# Side-chain choices in a minibinder for LiaR

Target, the transcriptional regulatory protein LiaR from Bacillota: MIRVVVIDDHDVVRKGIISFLQTEDDIEIAGQADSGFKGAELVIQEKPEVVLMDLIMENGNGIEATRQIMTSYPECKVIILTSYYDNEQVIPALEAGAFSYLLKTSNAQEIAEAVRKAAKDENVIEPKVANTMMNRFRTPAKKPHEDLTERELEVLLCIGDGMTNQEISEKLYIGIKTVKTHVSNILSKLEVNDRTQAAVYVHRNQLFKTAGD

Starting binder, 67 residues: SLSRQMRRVLRELSERAPRMKTFEQFMALFRELPAKPPHLSPRDNVAVVSAVMRARRQILIENARNQ

Computed backbone of the complex, before any changes:
Amino acid sequence: MIRVVVIDDHDVVRKGIISFLQTEDDIEIAGQADSGFKGAELVIQEKPEVVLMDLIMENGNGIEATRQIMTSYPECKVIILTSYYDNEQVIPALEAGAFSYLLKTSNAQEIAEAVRKAAKDENVIEPKVANTMMNRFRTPAKKPHEDLTERELEVLLCIGDGMTNQEISEKLYIGIKTVKTHVSNILSKLEVNDRTQAAVYVHRNQLFKTAGD
Amino acid sequence: SLSRQMRRVLRELSERAPRMKTFEQFMALFRELPAKPPHLSPRDNVAVVSAVMRARRQILIENARNQ
Repeated sequence: MIRVVVIDDHDVVRKGIISFLQTEDDIEIAGQADSGFKGAELVIQEKPEVVLMDLIMENGNGIEATRQIMTSYPECKVIILTSYYDNEQVIPALEAGAFSYLLKTSNAQEIAEAVRKAAKDENVIEPKVANTMMNRFRTPAKKPHEDLTERELEVLLCIGDGMTNQEISEKLYIGIKTVKTHVSNILSKLEVNDRTQAAVYVHRNQLFKTAGD
Repeated sequence: SLSRQMRRVLRELSERAPRMKTFEQFMALFRELPAKPPHLSPRDNVAVVSAVMRARRQILIENARNQ
């Protein structure tokens, strides 16, 4: 028997999921809740194998509930159900320890199968949600040079002018060791291999025109 | 099937995740990997995200055991 708790603040959805899952011979409903806070407490008390967790709820979100569960009962398999595949909360839910990710448009059989797979330590990720996550993992928040501090940007522009570390030290009134540290951080943040590539980056991205960024 | 480069990424993620204490350490590792595969199928995206989610959970589980 796979013991499941269902947490969703929409009564019709929650009761519909429970009604279907109760028809499955291998699934037992260990409880239900209409808020994240009540749900997390119930899960920690009942220790179900699987939780179906609505992502967005009026009285507390599923992310904080998942975080509370993972702190006290990390063996729990939390399956996130969400209405939107491009919700801004998909990465925070991953960070909180979500095990699986489904859309609410999943049919009841798909939800039951995800429950069974979770009990077997096999996660299920909706392809549209996975695509959203991959885009956010792979897309730099902004252009790489936008993560530089003001001082690092000044040093980068000097590299673009062909200045040596000594010349940068003199121009910016900072020690040679500090310049070397800034250069190292610049190479890392720009994801380039050497000083020459950093200089190429400056010119290819026309940073002298946009130095105020 | 997964590209050779993506299989390497997944292997590195699975090998390193248990030794990490924070998710940011894990994401820093992911960002250091040399491959930005030009195109992934939806199935490849699922495989990578599945591995990232498992790695994150393992970090959380290990931290809870060490309390």

The site centers on a nonpolar surface formed by target L94, I125, A130, M133, M134 and F137. Binder helix 3 covers it with V48, V49, V52 and M53, while helix 2 adds F23, M27 and F30. Polar links surround this patch: binder N45 hydrogen-bonds to target N131, binder S50 does the same with target N123, and binder R54 forms a salt bridge with target D121.

Every structure and every effect on binding described here is computed, not measured. Each design carries one substitution and is compared with the reference, the best binder so far, which at first is the starting sequence.

## 1. What does P42Q do in helix 3?

Result: Computed binding is about the same, and the reference stays. Binder P42 only grazes target P127, whereas glutamine rests against it. The fuller contact brings no clear advantage, which suggests that this edge of the site contributes little.

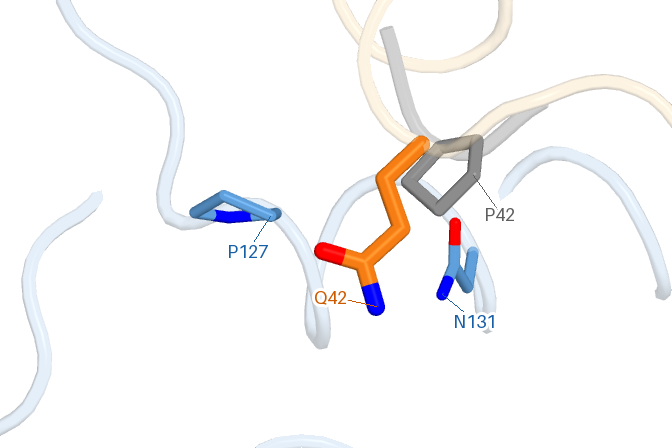
P42Q, with the old side chain in gray, the new one in orange, and target P127 and N131 in blue. In every panel, a dashed line is a polar contact in that particular model; a bond that most other predictions lack is treated as absent in the text.

## 2. How does the loop substitution P37A fare?

Result: P37A is predicted to boost binding, and this design becomes the reference. The proline brushes target R138, and the alanine has no steady target contact, so local contacts do not explain the gain.

Elsewhere, binder F23, R31 and M53 pick up target I91, F137 and M133, respectively, while binder F30 leaves target F137 and binder M53 leaves target S100. Removing a rigid proline may let the helices settle differently.

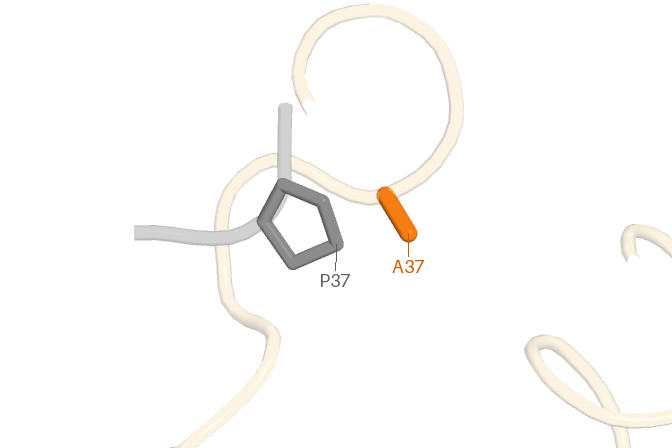
P37A, with the old binder laid onto the new pose and no target residue near enough to draw.

## 3. What follows from S50Y in helix 3?

Result: Computed binding goes down sharply, so serine stays. Binder S50 hydrogen-bonds to target N123 through both its side chain and its backbone. Tyrosine trades those bonds for one to the backbone of target I125, and lies along target N123, V124 and I125. Binder R31 also loses its hold on target F137. The large ring probably disturbs a close polar fit that its new contacts cannot replace.

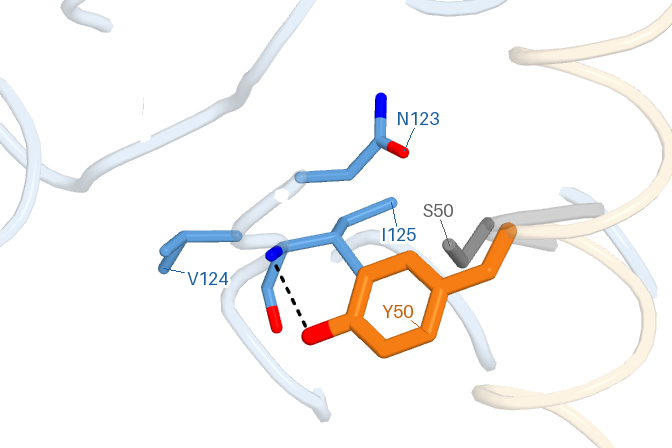
S50Y beside target N123, V124 and I125.

## 4. How does V46W compare with the reference?

Result: This design is inferior by the score and is set aside. In helix 3, binder V46 sits against target P127. Tryptophan instead touches target I125 and bonds to its backbone, while the backbone bond from binder S50 to target N123 disappears. The added bulk may cost more at the neighboring position than it gains at its own.

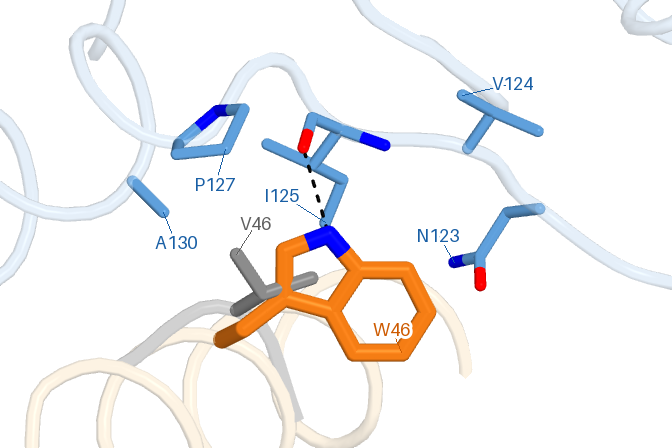
V46W with target N123, V124, I125, P127 and A130.

## 5. What is the effect of adding a charge with N45D?

Result: The substitution is expected to reduce affinity and is not kept. Binder N45, in helix 3, hydrogen-bonds to target N131 and touches target M134. Aspartate retains both, reaches target A130 and forms a salt bridge with target R138.

However, binder F23, V52 and M53 lose contact with target I91, F137 and M133, respectively. The salt bridge may not repay those losses and the cost of stripping water from a charged group.

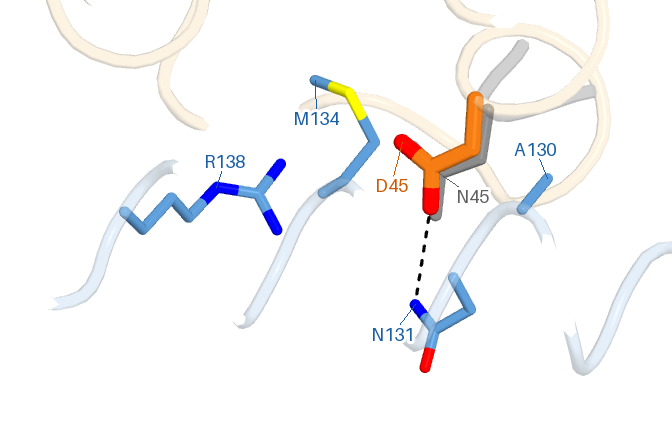
N45D among target A130, N131, M134 and R138.

## 6. What happens when R56L removes a charge?

Result: R56L is computed to be unfavorable, and the reference stands. From helix 3, either side chain meets target L94 and E95, but only arginine donates a hydrogen bond to the E95 backbone. Losing that bond is a plausible cause, although binder A64 also parts from target P74.

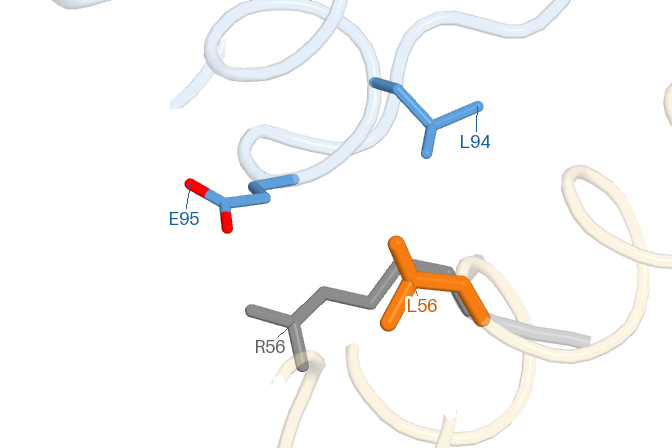
R56L next to target L94 and E95.

## 7. How does R56W fare at the same position?

Result: Predicted binding is essentially unchanged, so arginine remains. Tryptophan keeps the contacts with target L94 and E95, including the hydrogen bond to the E95 backbone. Since leucine and tryptophan are both neutral, the comparison suggests that this bond matters more than the positive charge.

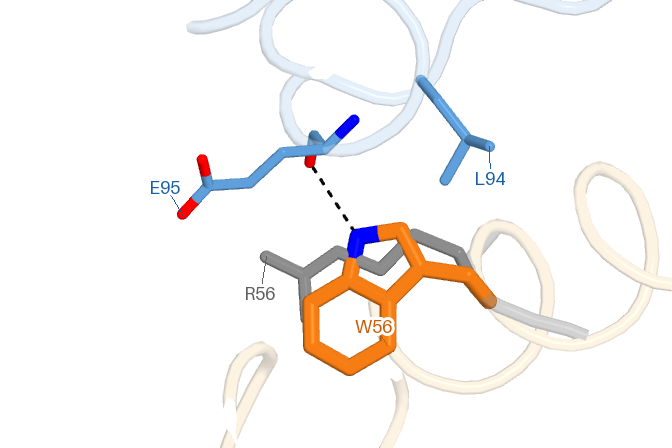
R56W next to target L94 and E95.

## 8. What does P34V do in helix 2?

Result: Computed binding goes up, and P34V joins P37A in the reference. Binder P34 scarcely reaches target R138, whereas valine nestles against both M134 and R138. Binder F30 also gains contact with target M134 and F137, and binder N45 bonds to target R138, though some contacts elsewhere lapse.

The benefit may come from covering nonpolar surface, from restoring the backbone NH that proline lacks, or from both.

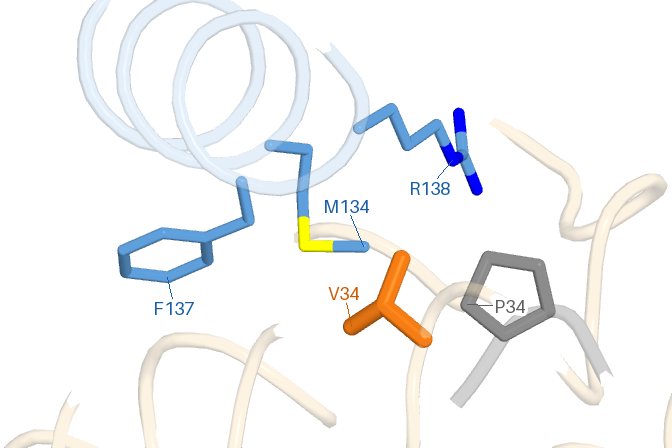
P34V facing target M134, F137 and R138.

## 9. What comes of enlarging that side chain with V34F?

Result: V34F is predicted to diminish binding, so valine is retained. Phenylalanine touches the same target residues, M134 and R138, and binder M53 regains target M133. These contacts do not explain the decline; the ring may simply fit the space less comfortably.

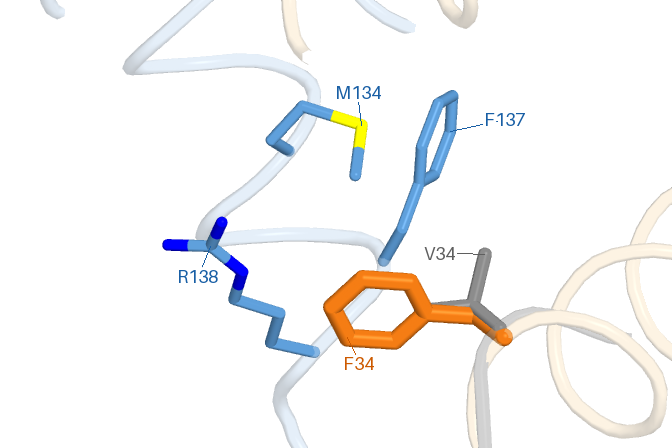
V34F near target M134, F137 and R138, with the old binder laid onto the new pose.

## 10. What does A64L do near the end of helix 3?

Result: The design is about level with the reference by the score and is not adopted. Binder A64 touches target P74. Leucine extends to target T71 as well, but binder I61 loses its own contact with P74, so the changes may cancel.

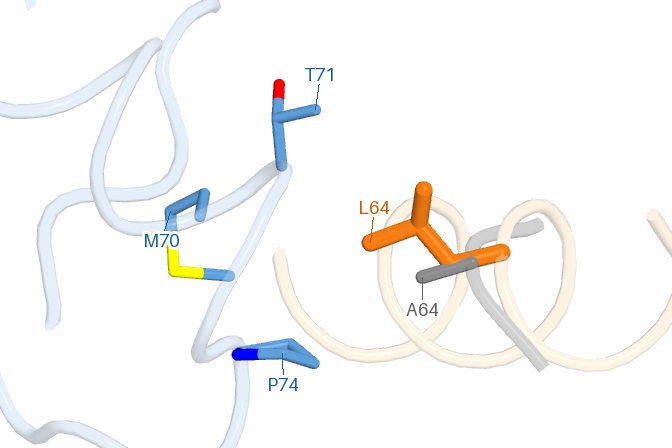
A64L with target M70, T71 and P74.

## 11. How does the aromatic exchange F23W fare?

Result: Expected affinity hardly moves, and phenylalanine stays. Binder F23, in helix 2, lies against target I91, L94 and E95. Tryptophan holds L94 and E95 but gives up I91, and the bond from binder N45 to target R138 is lost. The larger ring appears tolerated without offering an advantage.

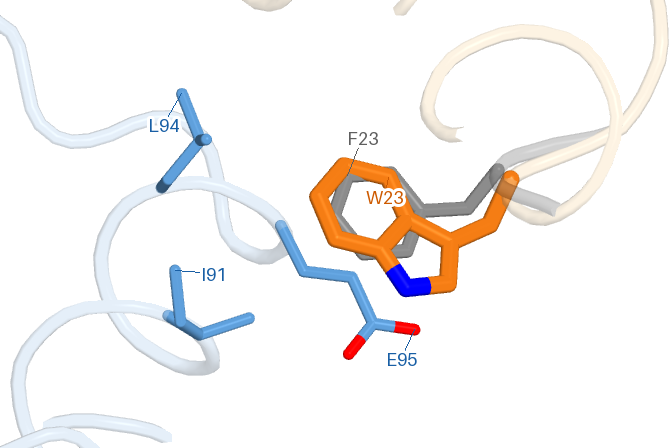
F23W beside target I91, L94 and E95.

## 12. What is the effect of F30V in helix 2?

Result: This design is superior by the score and becomes the reference, carrying P34V and P37A with it. Binder F30 contacts target M134 and F137, while valine reaches only F137.

New hydrogen bonds appear nearby, from binder R31 to the backbone of target T139 and from the backbones of binder V34 and A37 to target R138. Binder N45 releases that arginine, and binder V49 leaves target M134. The smaller side chain may allow helix 2 and the loop to seat more closely.

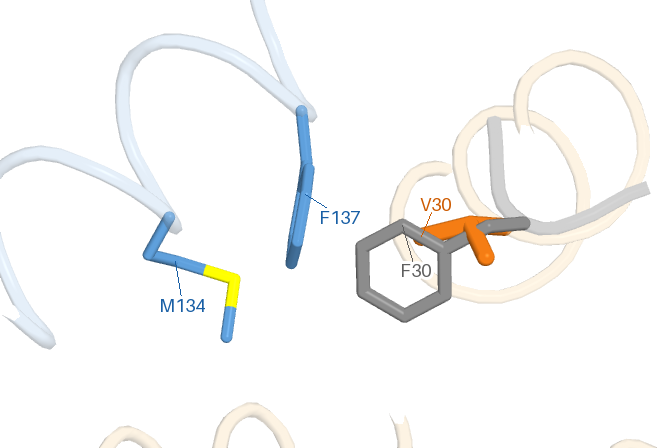
F30V facing target M134 and F137.

## 13. What does S50M do in helix 3?

Result: The substitution is computed to be roughly neutral and is not carried forward. Methionine loses serine's side-chain bond to target N123 but keeps the backbone bond, and it leans on target N123 and I125. Binder V49 regains target M134, while binder N45 and M53 shed contacts. Unlike tyrosine, flexible methionine may find room without displacing the backbone.

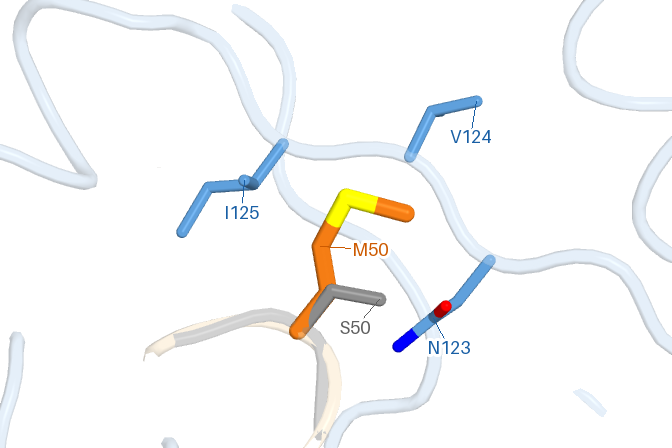
S50M beside target N123, V124 and I125.

## 14. How does V52W fare at the center of the site?

Result: Predicted binding falls, and the reference is unchanged. Binder V52, in helix 3, spans target L94 and F137, and tryptophan adds target M133. Meanwhile, binder F23 loses target I91 and L94, binder S50 loses its side-chain bond to target N123, and binder R31 approaches the like-charged target R136. The ring seems to push its neighbors out of position.

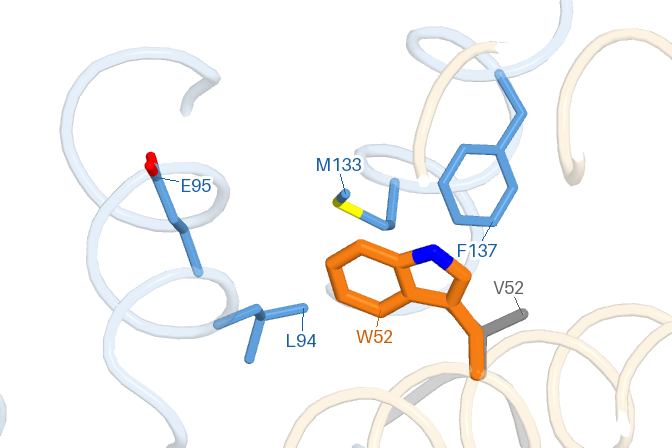
V52W among target L94, E95, M133 and F137.

## 15. What happens when V52A shrinks the same side chain?

Result: Computed binding holds about steady, so valine stays. Alanine keeps target F137 but no longer reaches target L94, and binder M53 loses target M133. Binder F26 now meets L94 and binder M27 meets target I91, which may compensate. This position appears to tolerate lost volume better than added bulk.

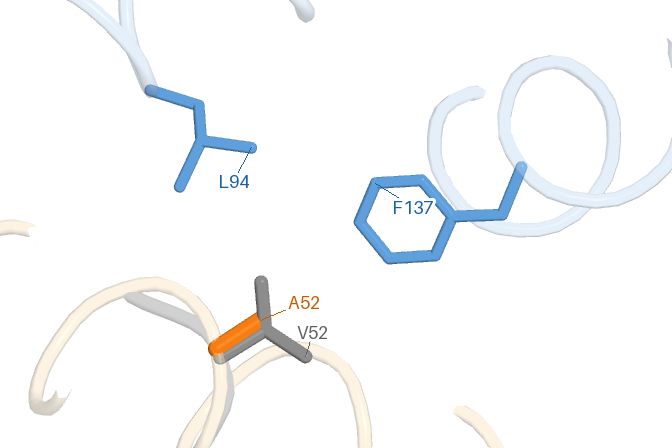
V52A with target L94 and F137.

## The best design and what LiaR wants

The best of the series is design 12, which combines F30V, P34V and P37A. It is far superior to the start by the score, and its interface is predicted with confidence.

Final binder: SLSRQMRRVLRELSERAPRMKTFEQFMALVRELVAKAPHLSPRDNVAVVSAVMRARRQILIENARNQ

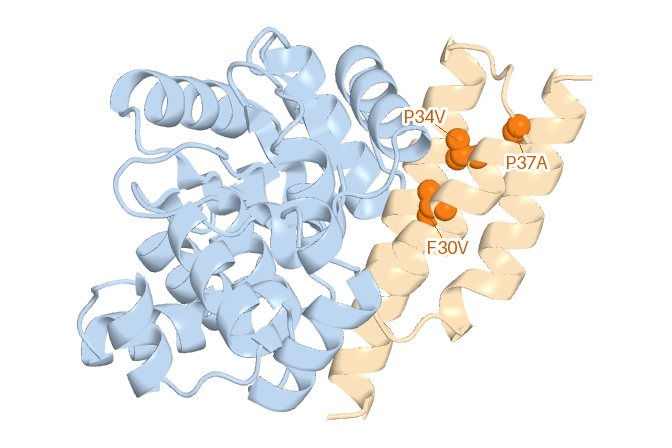
The whole final complex, with the target in pale blue, the binder in pale orange, and the side chains changed by F30V, P34V and P37A as orange spheres.

The predictions favor a nonpolar core in which binder F23, M27, V48, V49, V52 and M53 cover the surface around target L94, M133, M134 and F137. Compact side chains suit the neighboring positions: valine at binder 30, 34 and 46, and alanine in place of proline at 37.

Around that core, they favor neutral asparagine at binder 45, a residue at 50 that preserves the backbone bond to target N123, and a hydrogen-bond donor at 56 for the backbone of target E95. Binder R54 and R57 supply further modelled polar links, though no design here varies them.

The predictions argue against aspartate at binder 45, leucine at 56, and large aromatic rings at 34, 46, 52 and especially 50. On this surface, a new contact is worth weighing against the contacts it displaces.